Target, a thioesterase from Pseudomonadota: MNDTLTYRGAVYPWHCDHMGHMNVMWYVGKFDEATWQLFSLLGLAPSRLRAEGAGMAAVEQRIEYRRELHAGDVLSIHSRVLELKDKSIEFRHEMRNDETGEIAAVTTLVGVHLDTLARRARAFPADIRERIDAWRAAEARE

Starting minibinder, 63 residues: QSEEEDKEILKAYEKLRKKRTEDDYDDIFDNNLVQVFIKDFSGRVFLFEFSLDFYFYFYFFLR

In silico complex, binder last:
């Protein structure tokens, strides 16, 4: 079972409240960075999306905050694709404290592929679909 | 009491999620389609529903 590394970083004091706990806005921000790293690996890089008049927008998000992170902690996010449909993709991020190995937060999202001019959903291009399908097959193989 | 409320919020989330189809995304900016479900550090759950235009602004203010 091999989730993909999509973010690695550290918690700095300016990420934290006066009690030393990372603010939830930074959990969300780091998950967002991981999302774009994942999309880039899947062929949905921002430059391609812009060139094709396309975008990606989250229409569902589940976030579970499990453990606080503190200044000085190091963390990573690993991601996987859960489901690919015609116009949407479901994916998951797990944020882990890399020193303790414990999961600090998890999120599952549904992203929709958009025609930004028409302001409606658009099917993924065939090459992107094939790339994502190959990705999912590789994750299933171990 | 709050555990029963959390359970009902989870049920509502799952029900809304199951009703959704990709046809709903053809009007993505015209409908309140964005669902955000949060389980906080204490295990309390919250469900929010927004239009995509509003969700973008809401998410900005939460950050």
């Amino acid at each position: 079972m091999n989730d993909t590394l999509t973010y690695r970083g550290a918690v700095y004091p300016w990420h934290c409240d006066h009690m030393g706990h990372m603010n939830v806005m930074w959990y969300v921000g780091k998950f967002d960075e991981a999302t774009w790293q994942l999309f880039s690996l899947l062929g949905l890089a921002p430059s391609r999306l812009r060139a094709e008049g396309a975008g990606m927008a989250a229409v569902e998000q589940r976030i579970e905050y499990r453990r606080e992170l503190h200044a000085g902690d190091v963390l990573s996010i690993h991601s996987r694709v859960l489901e690919l449909k015609d116009k949407s993709i479901e994916f998951r991020h797990e944020m882990r404290n890399d020193e303790t190995g414990e999961i600090a937060a998890v999120t599952t999202l549904v992203g929709v592929h958009l025609d930004t001019l028409a302001r409606r959903a658009r099917a993924f291009p065939a090459d992107i679909r094939e790339r994502i399908d190959a990705w999912r097959a590789a994750e299933a193989r171990e | 009491q709050s555990e029963e409320e959390d359970k009902e919020i989870l049920k509502a989330y799952e029900k809304l999620r199951k009703k959704r189809t990709e046809d709903d995304y053809d009007d993505i900016f015209d409908n309140n389609l964005v669902q955000v479900f949060i389980k906080d550090f204490s295990g309390r759950v919250f469900l929010f529903e927004f239009s995509l235009d509003f969700y973008f602004y809401f998410y900005f203010f939460l950050r």

The site centred on a target strand running from Ala57 to Tyr65. The binder's first strand paired with it, making backbone hydrogen bonds to the target's Val59, Gln61, Ile63 and Tyr65. On one side, a binder loop reached the target's Lys85 to Ser88, Val112, Leu114 and Arg119. On the other, the binder's second helix and tail approached the target helix bearing Val28 and Asp32. All structures and binding effects described here were computed, and none was measured.

## Step 1: Arg17Gln

Arg17, in the binder's first helix, formed salt bridges with the target's Glu60 and Glu90. In simulations, the Arg17Gln variant was predicted to bind about as favorably as the starting design, which remained the incumbent. Glutamine hydrogen-bonded to Glu60, so a neutral polar contact apparently sufficed.

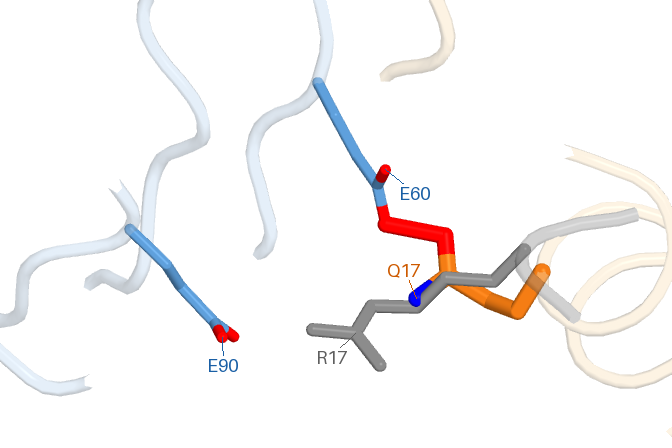
Arg17Gln beside Glu60 and Glu90, with the old side chain gray, the new one orange and target residues blue. Only one of the repeated predictions is pictured each time, with dashes for its possible hydrogen bonds; the text follows the consensus of the predictions, so the two can differ.

## Step 2: Asn32Tyr

The binder's loop residue Asn32 had no steady contact with the target. With Asn32Tyr, the binder was expected to bind more avidly, and this became the incumbent. The ring packed against the target's Val59, probably adding enough nonpolar burial to outweigh a lost hydrogen bond from the binder's Arg20 to that valine's backbone.

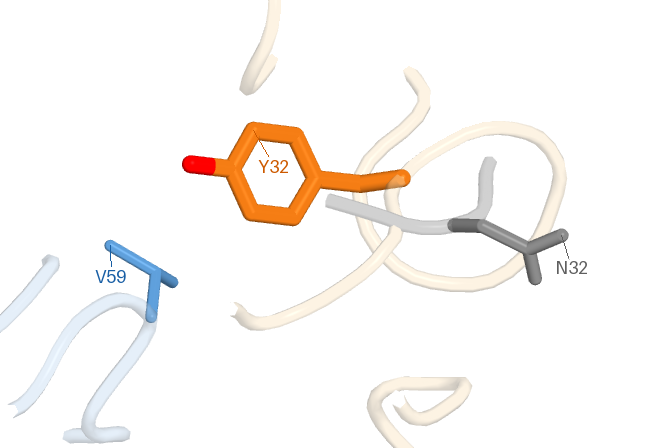
Asn32Tyr and the target's Val59.

## Step 3: Asp27Gly + Leu33Ile + Gln35Leu + Val45Tyr

Of these binder residues, only Gln35, in the first strand, steadily engaged the target, through backbone bonds to Val59 and Gln61. The set appeared to boost predicted binding, and all four edits were carried forward.

Leu35 kept the backbone bonds, Ile33 grazed the target's Val59, and Gly27 and Tyr45 made no lasting contact. The binder's Lys39 gained a salt bridge to the target's Glu64, while its Arg20 traded one with Glu60 for the backbone bond to Val59. This step alone could not assign credit.

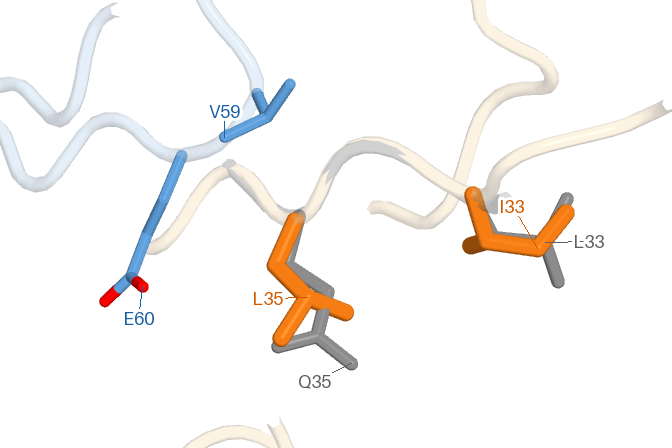
Gln35Leu and Leu33Ile beside the target's Val59 and Glu60.

## Step 4: Arg17Lys + Glu22Leu + Phe37Met + Phe41Ala

Arg17 bridged the target's Glu60 and Glu90, and Glu22 hydrogen-bonded to its Asp86–Ser88 backbone. Phe37 lay on the target's Arg62, and Phe41 against its Tyr27 and Tyr65–Glu68. Once these edits were in, predicted affinity was far lower, and they were dropped.

The pose shifted. Lys17 and Met37 preserved much of the old contact, but Leu22 lost its hold and Ala41 made only a backbone bond to the target's Tyr65. Removing a polar anchor and an aromatic one together probably explained much of the loss.

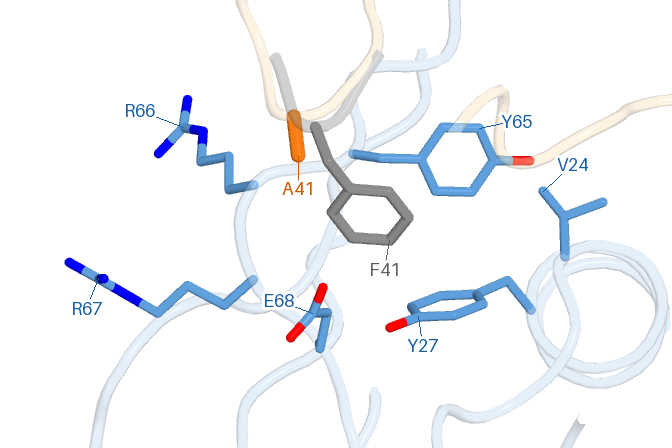
Phe41Ala with the target's Val24, Tyr27 and Tyr65–Glu68.

## Step 5: Arg17Gln + Asp26Tyr + Phe37Gln + Phe60Leu

Arg17 and Phe37 sat as before, Asp26 paired with the target's Lys87, and Phe60 brushed its Met25. Introduced into the incumbent, the edits produced a large predicted loss and were discarded.

The binder moved again. Tyr26 gave up the salt bridge and Leu60 made no steady contact, while Gln17 and Gln37 still met the target's Glu60 and Arg62, respectively. Arg17Gln had been neutral earlier, which cast suspicion on the others without singling one out.

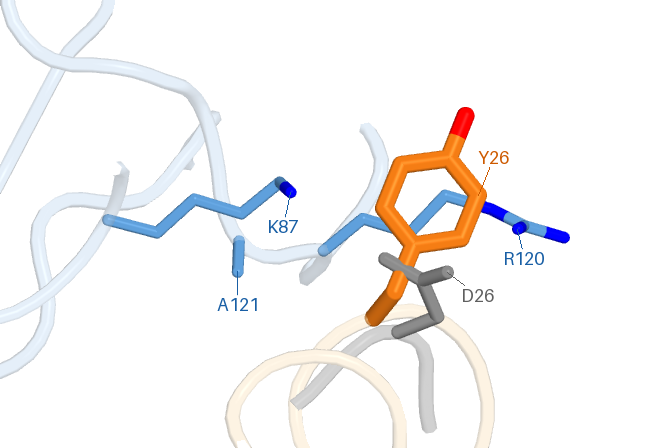
Asp26Tyr near the target's Lys87, Arg120 and Ala121.

## Step 6: Arg20Gln + Phe29Pro + Phe37Met + Lys39Glu

Arg20 bonded to the target's Val59 backbone, Phe29 packed on its Leu114, Arg119 and Arg120, Phe37 covered its Arg62, and Lys39 paired with its Glu64. Here the edits lowered computed binding sharply, and the incumbent stood.

In a shifted pose, Gln20 lost the hydrogen bond, Pro29 packed only on Arg119, and Met37 stayed on Arg62. Glu39 gained a salt bridge to Arg62 but sat close to Glu64, so repulsion may have compounded the lost contacts.

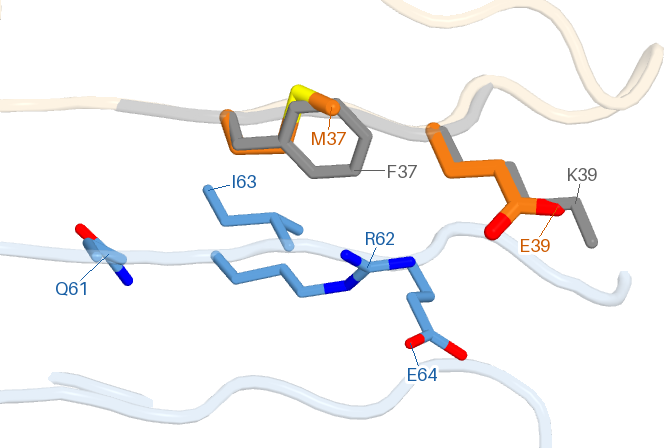
Lys39Glu and Phe37Met along the target's Gln61–Glu64.

## Step 7: Ile28Asp

Ile28, in the binder's loop, packed against the target's Val59, Val112, Leu114 and Arg120. In simulations, the Ile28Asp variant was predicted to bind more favorably, and it became the incumbent.

Aspartate left that largely nonpolar patch for a salt bridge with the target's Arg119. The binder's Tyr25 gained a backbone bond to the target's Ala121, and its Arg20 recovered the Glu60 salt bridge, although its Tyr13 lost contact with Glu60. Charge pairing and a resettled loop plausibly repaid the lost packing.

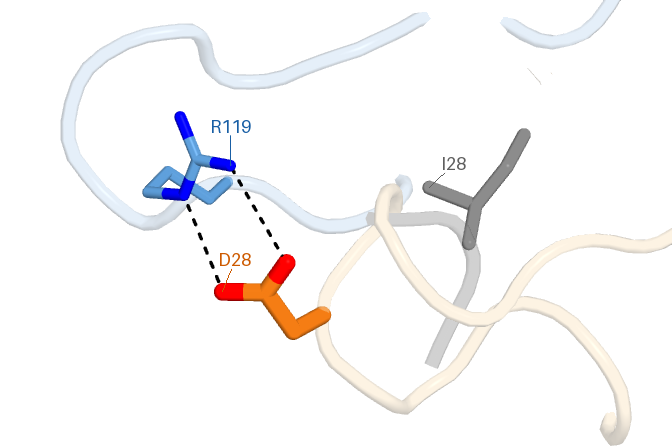
Ile28Asp and the target's Arg119, with the old binder laid onto the new pose.

## Step 8: Tyr59Met

The binder's Tyr59 rested on the target's Val28 and hydrogen-bonded to its Gln61. The Tyr59Met binder was expected to bind about as avidly as the incumbent and was not kept. Methionine retained only the Val28 packing, suggesting that the hydrogen bond was dispensable.

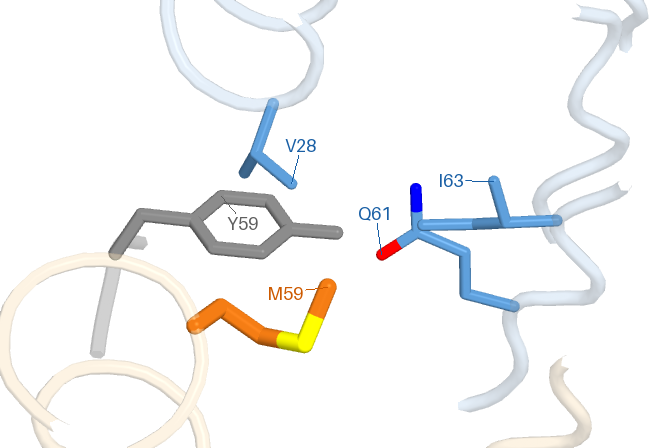
Tyr59Met with the target's Val28, Gln61 and Ile63, the old binder laid onto the new pose.

## Step 9: Phe60Tyr

Phe60, in the binder's tail, had no steady partner. Phe60Tyr appeared neutral in the predictions, leaving the incumbent in place. Tyrosine only skimmed the target's Asp32, probably too lightly to matter.

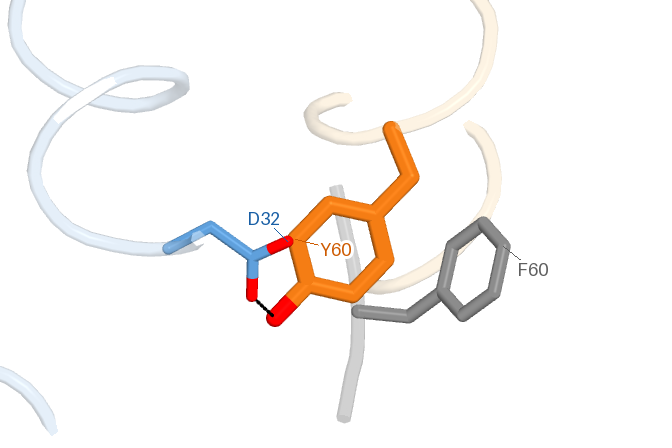
Phe60Tyr near the target's Asp32, with the old binder laid onto the new pose.

## Step 10: Leu35Gln

Leu35 paired through its backbone with the target's Val59 and Gln61. Once the original glutamine was back, predicted affinity was far lower, so leucine stayed.

The backbone bonds survived, and the contacts did not explain the drop. A nonpolar side chain may better support the binder's strand or fold. The reversion also suggested that Gln35Leu had contributed to the gain in step 3.

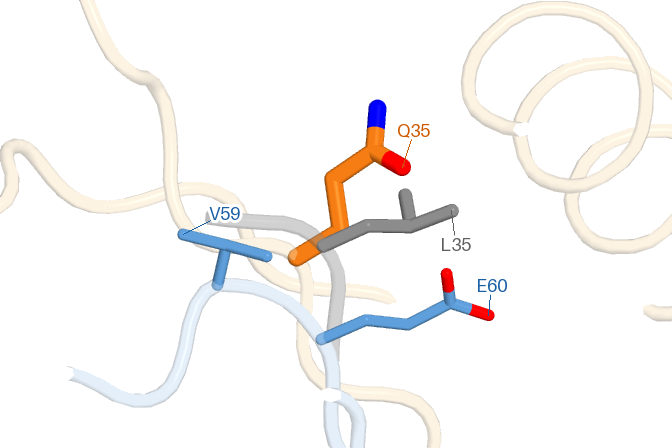
Leu35Gln beside the target's Val59 and Glu60.

## Step 11: Leu52Tyr

Leu52, in the binder's second helix, packed on the target's Ala57. Introduced into the incumbent, Leu52Tyr produced no net change in computed binding and was set aside. The ring met the same alanine, apparently finding room but no new partner.

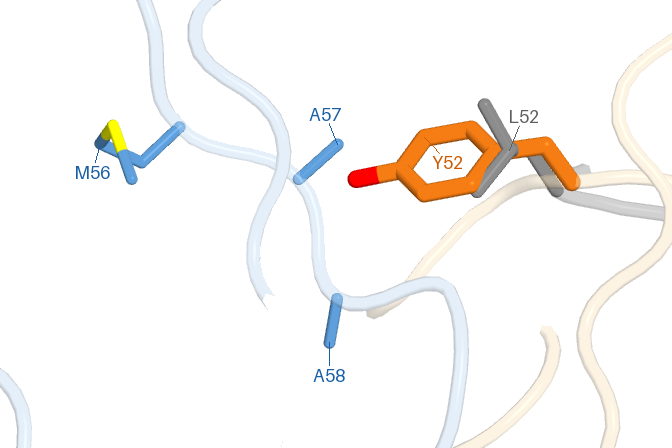
Leu52Tyr beside the target's Met56, Ala57 and Ala58.

## Step 12: Phe29Tyr

Phe29 packed on the target's Leu114 and Arg119, with a backbone bond to the latter. Here Phe29Tyr kept predicted binding steady, and the incumbent remained. Tyrosine reproduced these contacts, its hydroxyl seemingly adding nothing.

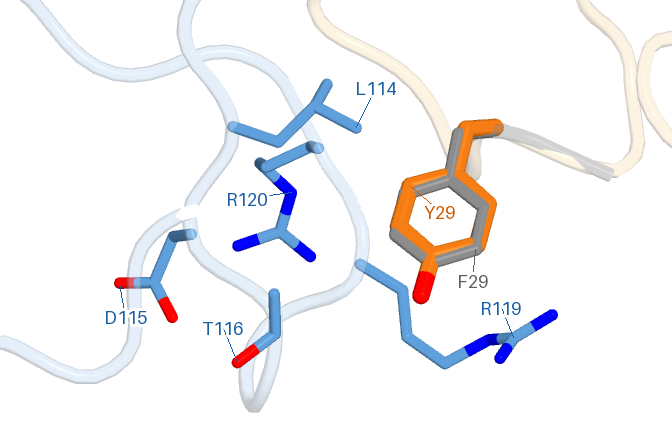
Phe29Tyr with the target's Leu114, Asp115, Thr116, Arg119 and Arg120.

## Step 13: Asp26Ser + Gly27Glu + Phe29Tyr + Arg63Ser

Asp26 paired with the target's Lys87, Gly27 grazed its Arg119 and Arg120, Phe29 sat as before, and the binder's Arg63 had no steady contact by now. In simulations, the variant was predicted to bind about as favorably as the incumbent and was not adopted.

Tyr29 kept the ring's contacts, while Ser26, Glu27 and Ser63 touched the target only lightly. The salt bridge to Lys87 therefore looked expendable, at least in this combination.

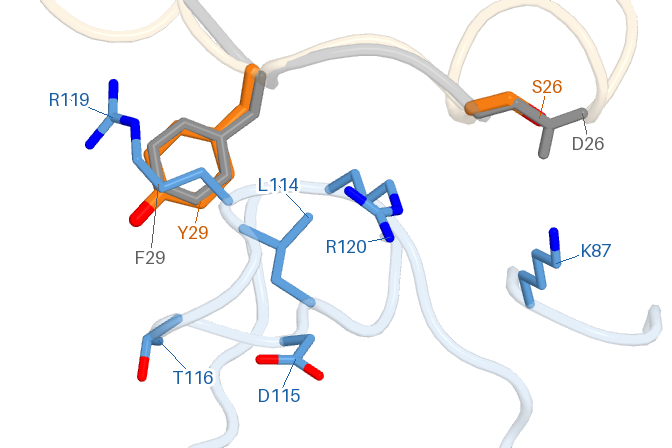
Phe29Tyr and Asp26Ser with the target's Lys87, Leu114–Thr116, Arg119 and Arg120.

## Step 14: Phe29Leu + Ile33Leu + Leu35Ile + Phe41Tyr

Phe29 lay on the target's Leu114 and Arg119, Ile33 and Leu35 ran beside its Val59, and Phe41 packed on its Tyr27 and Tyr65–Glu68. The edited binder was expected to bind less avidly and was dropped.

Leu29 lost Leu114, and Tyr41 exchanged packing on Tyr27 for a hydrogen bond. Leu33 changed little, and Ile35 kept the strand pairing while adding contact with the target's Glu60. Poorer packing at binder positions 29 and 41 was a plausible cause, though no edit was isolated.

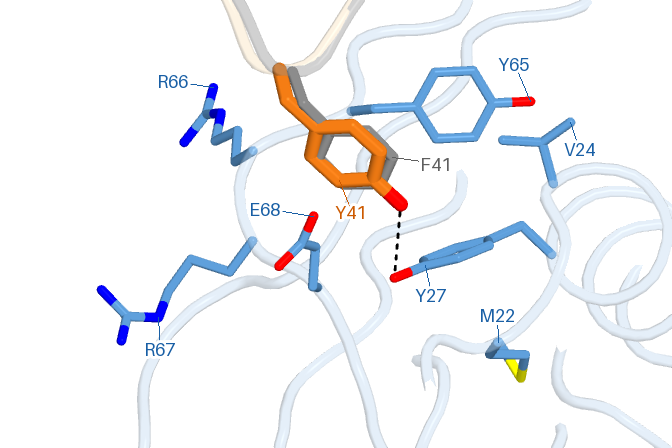
Phe41Tyr with the target's Met22, Val24, Tyr27 and Tyr65–Glu68.

## Step 15: Phe29Tyr + Tyr55Glu + Phe60Asn + Phe61Met

Phe29 held its usual place, Tyr55 packed on the target's Ala58 and hydrogen-bonded to its Gln61, and Phe60 and Phe61 lacked steady contacts. The set appeared neutral for predicted binding and was not retained. Tyr29 behaved as before, Glu55 merely brushed Ala58, and Asn60 and Met61 stayed unengaged, implying that this end of the binder contributed little.

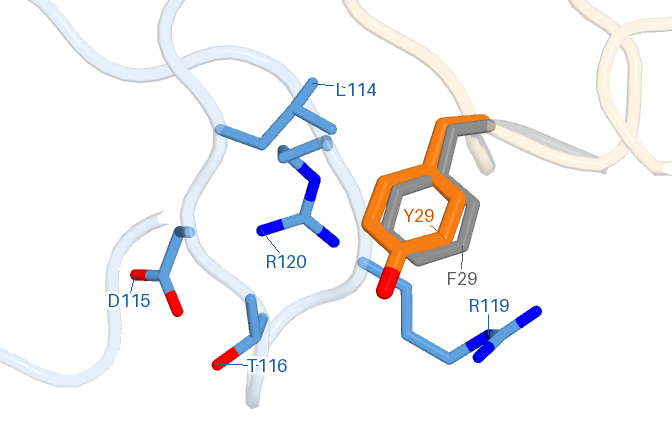
Phe29Tyr against the target's Leu114–Thr116, Arg119 and Arg120.

## Step 16: Tyr13Trp

Tyr13, in the binder's first helix, packed on and hydrogen-bonded to the target's Arg62. With Tyr13Trp in the sequence, predicted affinity was essentially unchanged, and so was the incumbent. Tryptophan spanned the target's Glu60 and Arg62, the broader packing perhaps offsetting the missing hydrogen bond.

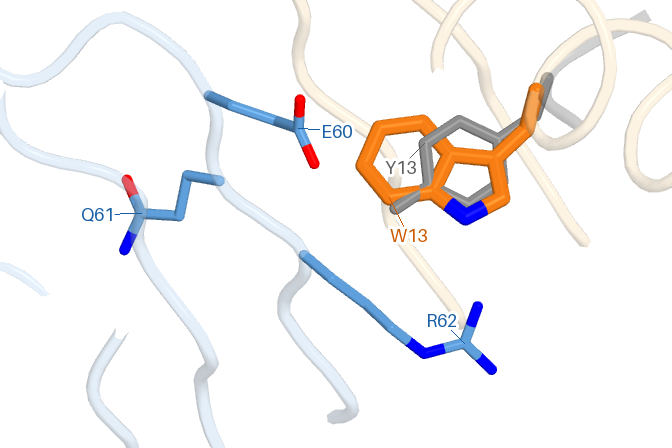
Tyr13Trp beside the target's Glu60, Gln61 and Arg62.

## Step 17: Arg17Tyr + Glu22Met + Val34Ala + Asp40Glu

Arg17 bridged the target's Glu60 and Glu90, Glu22 gripped its Lys85–Ser88, Val34 packed on its Val59, and Asp40 grazed its Tyr65. Introduced into the incumbent, the edits produced a large predicted loss and were discarded.

The variant could not be placed reliably on the target, so its contacts were unknown. As in step 4, a nonpolar side chain had replaced the binder's Glu22, making its hydrogen bonds a likely, though unproven, casualty.

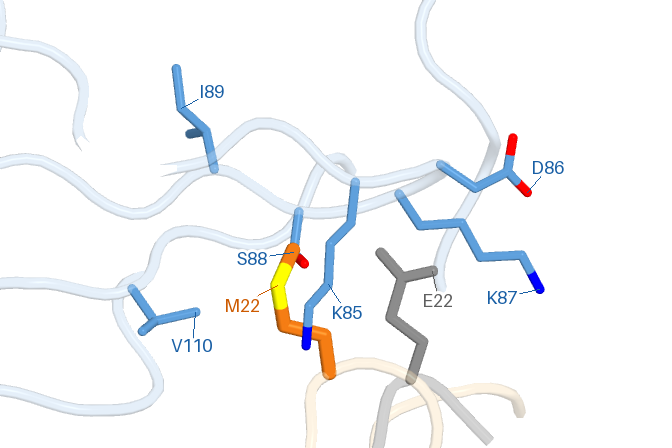
Glu22Met near the target's Lys85–Ile89 and Val110, with the variant laid onto the earlier design's pose.

## The final design

The best design came from step 7 and carried Asp27Gly + Ile28Asp + Asn32Tyr + Leu33Ile + Gln35Leu + Val45Tyr. It was predicted to bind far better than the start, with a confidently modelled interface. Its Tyr32 now packed on the target's Leu114 and bonded to the Ala121 backbone, while its Asp30 joined Asp28 in pairing with the target's Arg119.

Final sequence: QSEEEDKEILKAYEKLRKKRTEDDYDGDFDNYIVLVFIKDFSGRYFLFEFSLDFYFYFYFFLR

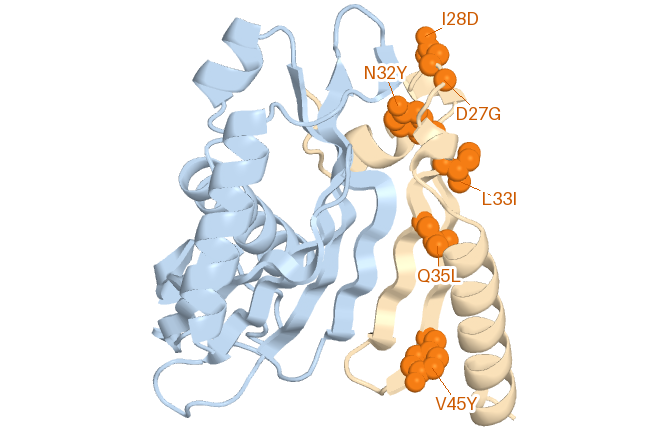
The final complex, with the target pale blue, the binder pale orange and side chains differing from the start as orange spheres.

## What the target wants

The predictions favored a binder strand paired with the target's Val59–Tyr65, with leucine rather than glutamine at binder position 35. They also favored an aromatic at binder position 32, near the target's Val59 and Leu114, and an acid at 28, facing its Arg119. These preferences rested on single edits.

Less directly, they favored keeping the binder's Glu22 for hydrogen bonding, Phe37 and Phe41 for packing, phenylalanine or tyrosine at 29, and Arg20 and Lys39 near the target's Glu60 and Glu64. Binder positions 13, 17, 52, 55 and 59–61 tolerated some change without predicted gain. The changes to avoid were glutamine at 35 and, on evidence from combined edits only, a nonpolar residue at 22, an acid at 39, or loss of the ring at 29, 37 or 41.